User: The target is the ArnR1-like winged helix-turn-helix domain-containing protein from Parvarchaeum: MGFADSKKSINKLFLRDKPFLLLRTINESTQPVYATLLSKKIDCSYAYIVKLIKIMNKMDLIDFEVRDRKKIINLTQKGKKIFKILYELEH

The starting antibody Fv, numbered sequentially along each chain, is: VH: QVQLLESGAVLARPGTSVKISCKASGFTFTKNWFHWVKQRPGQGLEWIGGNLVNNGAAMYDPKFQGRVTITADTSTSTVFMELSSLRSEDTAVYYCARDTADGIDYWGQGTLVTVSS VL: DIQMTQSPSSLSASVGDRVTITCKASQDIYNLLSWYQQKPEKAPKSLIYYANNLADGVPSRFSGSGSGTDYTLTISSLQPEDFATYYCLQEDDNSYTFGGGTKVEIK

Structure prediction before any mutation:
């Protein structure tokens, strides 16, 4: 899947509310974000969260750092920009 | 047309280090996790660790923590695994593998590392 | 760390037999489990991802099932090319663990 395909995939991805909620949860968190936190905060399965973060990383919406053998999930600059756009459309 | 081409077989002495490579082609190298998997002769598969090639984030099985370093070079689309303080039980085939949203989908052909005194 | 117990370690079967292989996790792994086939002196090949999704190009006689801690690979009608060793792999967000493998041999 190329970058042009990623732009088309972003449009389709955010037709569903769960991906937006994921970006919002990461953006609003004051604590390190792990996949388990996302699973608890968002009404969807842990497996879906794991798959979604892989997809969003591929689209350059999130990135990872590793601490104590765990992935911490962060928004990229692109992810922050997309979140801001989507948030403004919500209201 | 996805290909993971690993470096050639290595003969090494105990206590030394080995660095093997995995060259990727046929897909966009960045934004992929790559894994290294060990298989001793006649034995099962064992996960060593993996990395995200963009930023060098790496994770290791505790069994290998401290002896293994996994790195990448985006300019050559190559992932590396360096294993230090070699022992006889490190004699194995080492596979690299690509991880995607649908899990591991492609494997290299394997690199035989033989550790002998 | 998650432990994976794969059983049986080996089995003998005839062409046409239904074969089942199981993996049991030490804790819930939320269907983050995949299955691989490996023939002698070859790299592993992907069969199943996320417990029950067939990988591209894999024959429909292969299927995956299970949830929680218990997962199963089924070959509905064993073919000559299916004699191989099979591995499950647990894919947690932070770690990966293989089962011990199941060697499927001709009877």
């Amino acid at each position: 899947m190329g970058f042009a395909d990623s732009k088309k995939s972003i449009n389709k991805l955010f037709l569903r509310d769960k991906p937006f909620l994921l970006l919002r949860t990461i953006n609003e968190s004051t604590q390190p974000v792990y996949a388990t936190l996302l699973s608890k905060k968002i009404d969807c399965s842990y497996a879906y969260i794991v798959k979604l973060i892989k997809i969003m990383n591929k689209m350059d919406l999130i990135d990872f750092e590793v601490r104590d053998r765990k992935k911490i999930i962060n928004l990229t600059q692109k992810g922050k920009k997309i979140f801001k756009i989507l948030y403004e459309l919500e209201h | 047309q996805v290909q993971l081409l690993e470096s050639g077989a290595v003969l090494a002495r105990p206590g030394t280090s080995v660095k093997i490579s995995c060259k990727a082609s046929g897909f966009t190298f960045t934004k992929n996790w790559f894994h290294w998997v060990k298989q001793r002769p006649g034995q099962g598969l064992e996960w060593i660790g993996g990395n995200l090639v963009n930023n060098g984030a790496a994770m290791y099985d505790p069994k290998f923590q401290g002896r293994v370093t996994i790195t990448a070079d985006t300019s050559t689309s190559t992932v590396f695994m360096e294993l230090s303080s070699l022992r006889s039980e490190d004699t194995a085939v080492y596979y690299c593998a690509r991880d995607t949203a649908d899990g591991i989908d492609y494997w290299g052909q394997g690199t035989l590392v033989t550790v002998s005194s | 760390d998650i432990q994976m117990t794969q059983s049986p370690s080996s089995l003998s079967a005839s062409v046409g037999d239904r074969v089942t292989i199981t993996c049991k996790a030490s804790q819930d792994i939320y269907n983050l489990l995949s299955w691989y086939q490996q023939k002698p002196e070859k790299a592993p090949k992907s069969l199943i991802y996320y417990a029950n999704n067939l990988a591209d190009g894999v024959p429909s006689r292969f299927s995956g099932s299970g949830s929680g801690t218990d997962y199963t690979l089924t070959i509905s009608s064993l073919q000559p090319e299916d004699f191989a060793t099979y591995y499950c792999l647990q894919e947690d967000d932070n770690s990966y663990t293989f089962g011990g493998g199941t060697k499927v041999e001709i009877k």

All structures here are computed, so every effect on binding is a prediction rather than a measurement.

What does heavy N55E do?

Advisor: It is predicted to bind far worse than the starting design, our initial reference. In CDR-H2, N55 hydrogen-bonds to target D63 and the backbone of F64. The mutant has no reliable pose, but repulsion between glutamate and D63 is a plausible cause.

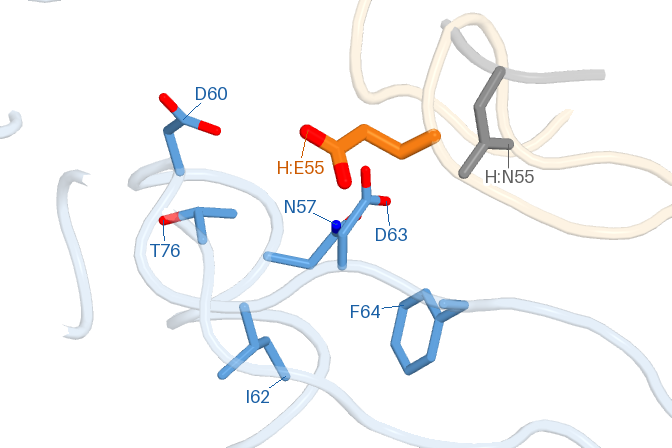
Heavy N55E overlaid on the reference pose near target D63 and F64, with the old side chain gray, the new one orange and target residues blue. In every panel, a dashed line is a polar contact in that particular model; the text goes by what most predictions agree on, which may be fewer bonds.

User: And light Y50R?

Advisor: Predicted binding is about the same. This CDR-L2 tyrosine rests against target K51. Arginine preserves that contact but brings positive charges together, while heavy W33 gains contact with target F64. These effects may offset each other, and the reference stays.

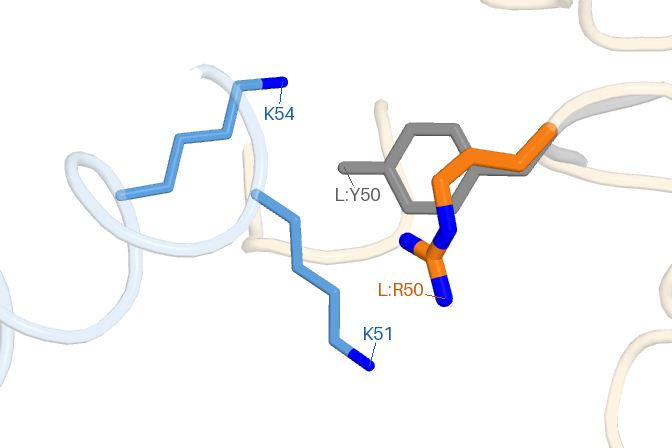
Light Y50R with target K51 and K54.

User: What about light L32I?

Advisor: It too is predicted to bind about as well, and is not kept. In CDR-L1, either side chain covers target Y46, A47 and V50, a nonpolar helical patch that seems to suit both isomers. Elsewhere, heavy D102 gains a salt bridge to target K51, and light D93 replaces light D92 in bonding to Y46 while loosening its hold on target A35 and K71.

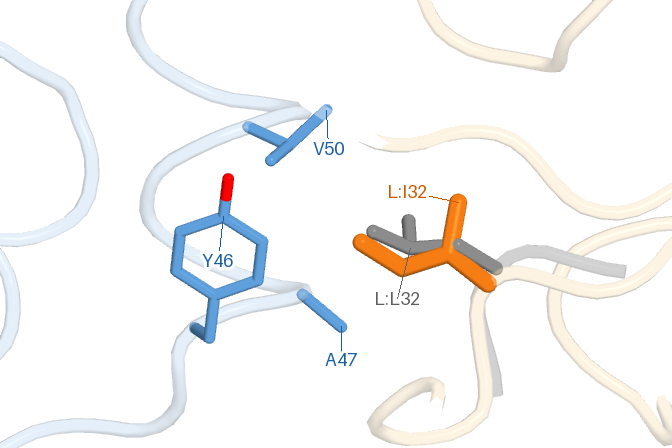
Light L32I with target Y46, A47 and V50.

User: How does heavy N55K fare?

Advisor: Predicted binding is essentially unchanged, so N55 stays. Lysine loses the hydrogen bonds to target D63 and F64 and finds no lasting partner, while heavy W33 shifts from target K71 toward K54, N57 and F64. Those bonds appear dispensable here, which suggests glutamate's problem is its charge.

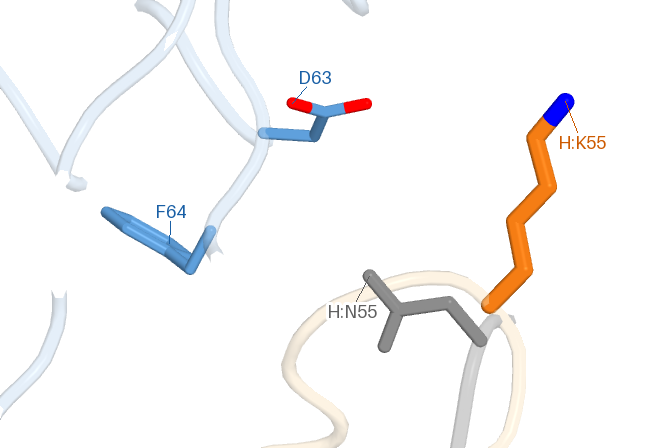
Heavy N55K with target D63 and F64.

User: What happens with heavy D99E + light Y96E?

Advisor: This mutant is predicted to bind better and becomes the reference. In CDR-H3, E99 keeps aspartate's salt bridge to target K54. In CDR-L3, Y96 only grazes K54, and E96 has no persistent contact. Heavy W33 gains target F64, while heavy T100 and light E91 lose their bonds to K54. The contacts don't clearly explain the gain, and neither change can be credited alone.

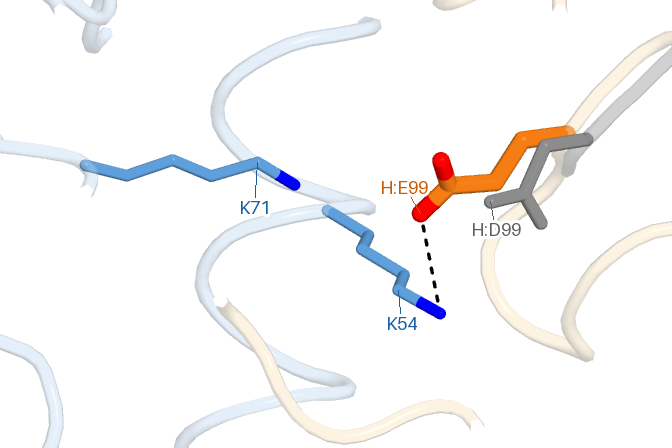
Heavy D99E with target K54 and K71.

User: And light D93S?

Advisor: It makes little difference to predicted binding and is not adopted. Serine gives up this CDR-L3 position's salt bridge to target K71 and its contact with A35, but retains the backbone hydrogen bond to K71. The backbone may matter more than the side chain here.

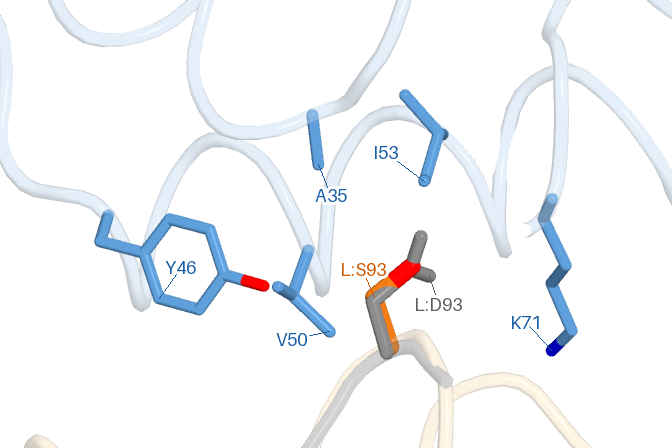
Light D93S with target A35 and K71.

User: What does heavy W33K do?

Advisor: The mutant is predicted to bind far worse. The CDR-H1 tryptophan lies against target F64 and K71, and with lysine no dependable pose emerges. The change probably costs a broad nonpolar surface while putting a positive charge beside K71.

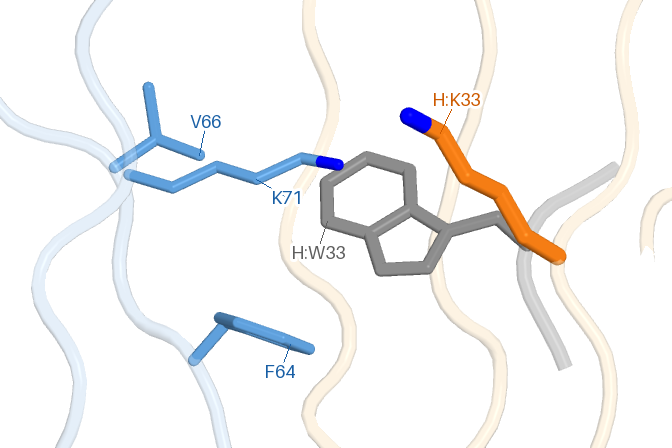
Heavy W33K overlaid on the reference pose near target F64, V66 and K71.

User: How about heavy K31R?

Advisor: It is predicted to bind better, making it the new reference. In CDR-H1, lysine already touches target D60 and forms salt bridges with D60 and D63. Arginine keeps these, adds contact with K58 and hydrogen-bonds to the backbone of N57 and I62. Its broad guanidinium group likely helps by reaching acids and backbone oxygens together.

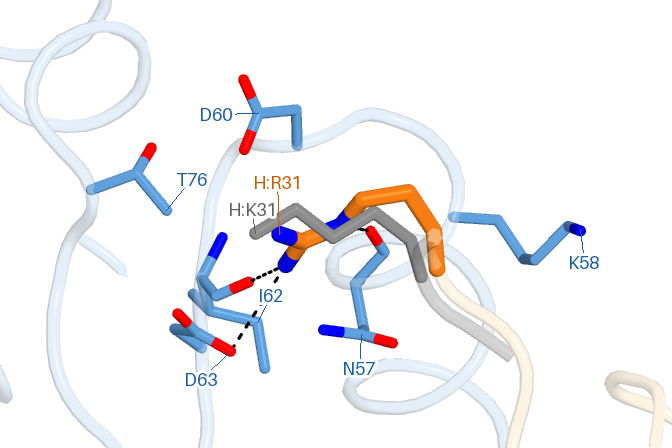
Heavy K31R with target N57, K58, D60, I62 and D63.

User: And light L32Y?

Advisor: Far worse binding is predicted. Leucine fits against target Y46, A47 and V50, whereas the tyrosine mutant cannot be placed with confidence. Since isoleucine is tolerated, the ring may simply be too bulky.

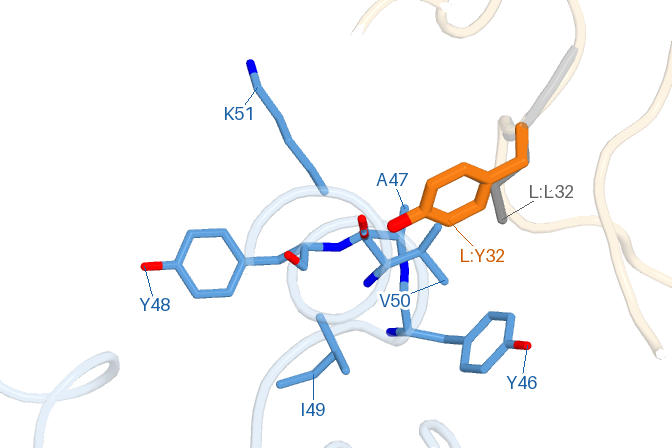
Light L32Y overlaid on the reference pose near target Y46, A47 and V50.

User: What about heavy R31M + heavy A58L?

Advisor: Together they are predicted to bind far worse. M31 still touches target K58 and D60 but lacks arginine's salt bridges and hydrogen bonds. In CDR-H2, L58 only brushes target V66, as alanine does. Heavy N55 also loses its bond to target D63, and heavy R98 sits near the like-charged target K58. Losing arginine is the likelier cause, though the changes are not separated.

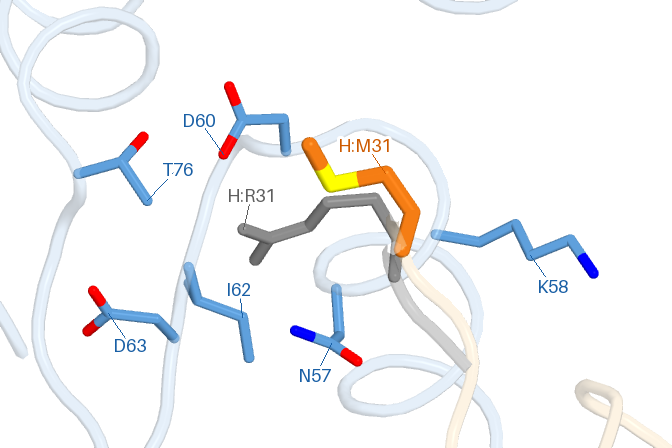
Heavy R31M with target N57, K58, D60, I62 and D63.

User: How does heavy M59H fare?

Advisor: It is predicted to bind much worse. The CDR-H2 methionine nestles against target V66, R69 and K71, and histidine yields no trustworthy pose. A flexible, nonpolar chain probably follows the valine and the hydrocarbon stems of those basic residues better than a rigid, polar ring.

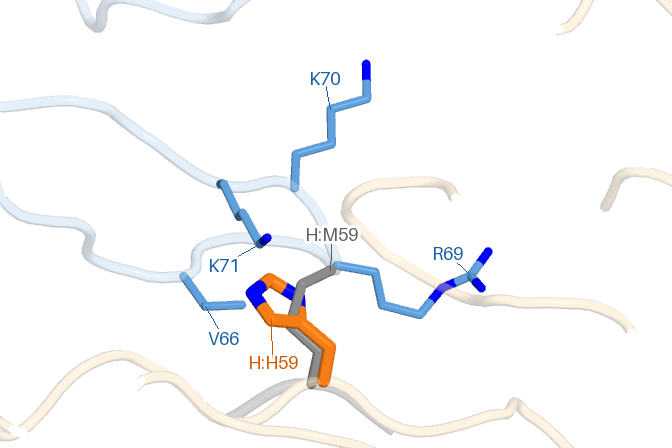
Heavy M59H overlaid on the reference pose near target V66, R69 and K71.

User: And heavy T28D?

Advisor: This one is predicted to bind better and takes over as the reference. In CDR-H1, T28 hardly reaches target K58, while D28 hydrogen-bonds to it through its own backbone. Heavy R31 also settles against target N57. No salt bridge appears, so aspartate may help by positioning the loop or through longer-range attraction to K58.

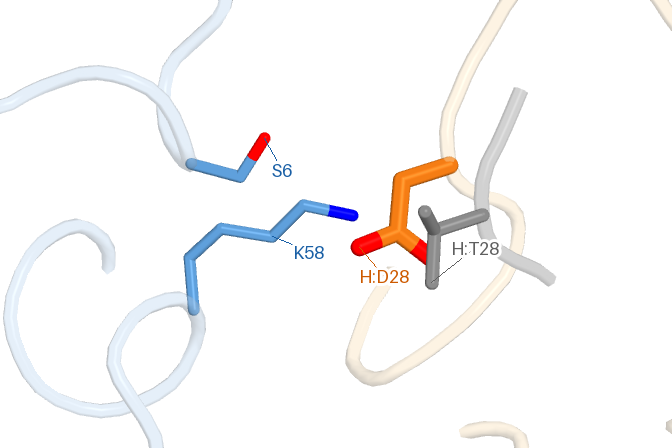
Heavy T28D with target S6 and K58.

User: What happens with heavy T30I + light L32S?

Advisor: The pair is predicted to bind far worse. In CDR-H1, I30 loses threonine's backbone hydrogen bond to target K58, and heavy D28 and N32 lose their bonds to it too. Light S32 still touches target Y46 but no longer A47 or V50, and light D92 releases Y46. New contacts elsewhere, including light Y50 on target A47, apparently don't compensate. Either change could be responsible.

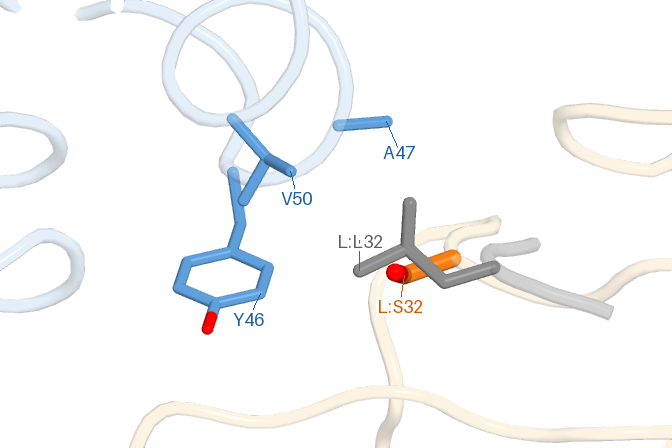
Light L32S with target Y46, A47 and V50.

User: What about heavy N55G?

Advisor: It is predicted to bind worse. Glycine loses the hydrogen bonds to target D63 and F64, and heavy N32 releases target K58, although heavy R31 regains bonds to target I62 and D63. Lysine loses those same bonds without penalty in an earlier reference, so glycine's added loop flexibility may be the cost.

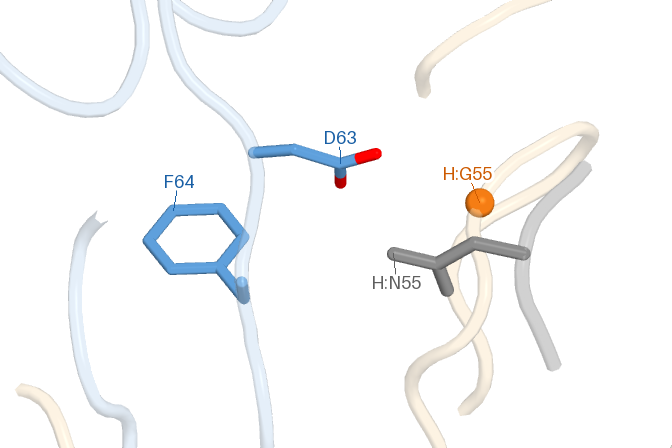
Heavy N55G with target D63 and F64.

User: And heavy E99Q?

Advisor: It is predicted to bind far worse. Glutamate's salt bridge to target K54 gives way to a glancing contact, and heavy N32 loses its bond to target K58. Glutamine is similar in size but neutral, which points to charge as the requirement.

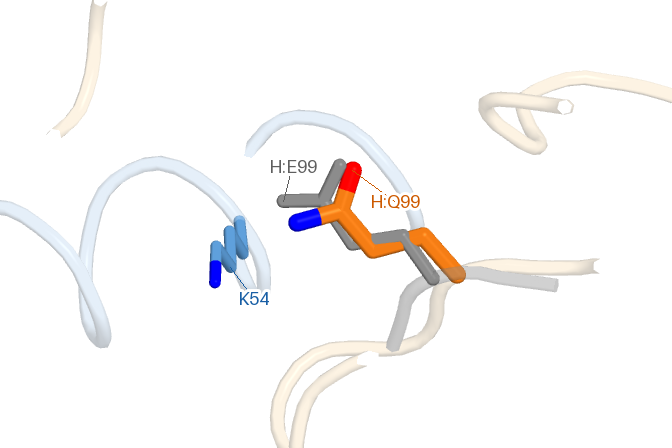
Heavy E99Q with target K54.

User: Which design is best overall?

Advisor: The reference carrying heavy T28D + heavy K31R + heavy D99E + light Y96E, which is predicted to bind far better than the start. Its sequence is: VH: QVQLLESGAVLARPGTSVKISCKASGFDFTRNWFHWVKQRPGQGLEWIGGNLVNNGAAMYDPKFQGRVTITADTSTSTVFMELSSLRSEDTAVYYCARETADGIDYWGQGTLVTVSS VL: DIQMTQSPSSLSASVGDRVTITCKASQDIYNLLSWYQQKPEKAPKSLIYYANNLADGVPSRFSGSGSGTDYTLTISSLQPEDFATYYCLQEDDNSETFGGGTKVEIK

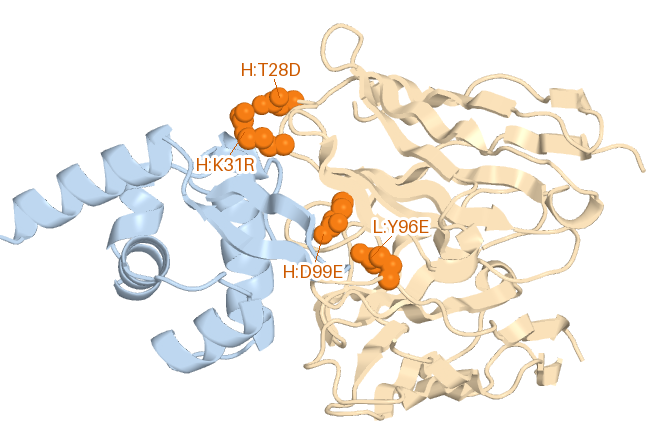
The final complex, with the target pale blue, the binder pale orange and side chains that differ from the start as orange spheres.

User: What does this target want from a binder?

Advisor: The predictions favor an acid at heavy 99 facing target K54, arginine at heavy 31 beside target N57, K58 and D60, and aspartate at heavy 28, in a loop that hydrogen-bonds to K58. Arginine's salt bridges come and go between models, so they are a less certain part of its advantage.

The favored nonpolar contacts are heavy W33 on target F64 and K71, heavy M59 on target V66, R69 and K71, and leucine or isoleucine at light 32 on target Y46, A47 and V50. Light 50 and 93 appear more forgiving, and heavy 55 accepts asparagine or lysine.

The predictions argue against glutamate or glycine at heavy 55, lysine at heavy 33, histidine at heavy 59, tyrosine at light 32 and removing the charge at heavy 99. Methionine at heavy 31 and serine at light 32 are also suspect, though each appears only alongside another change.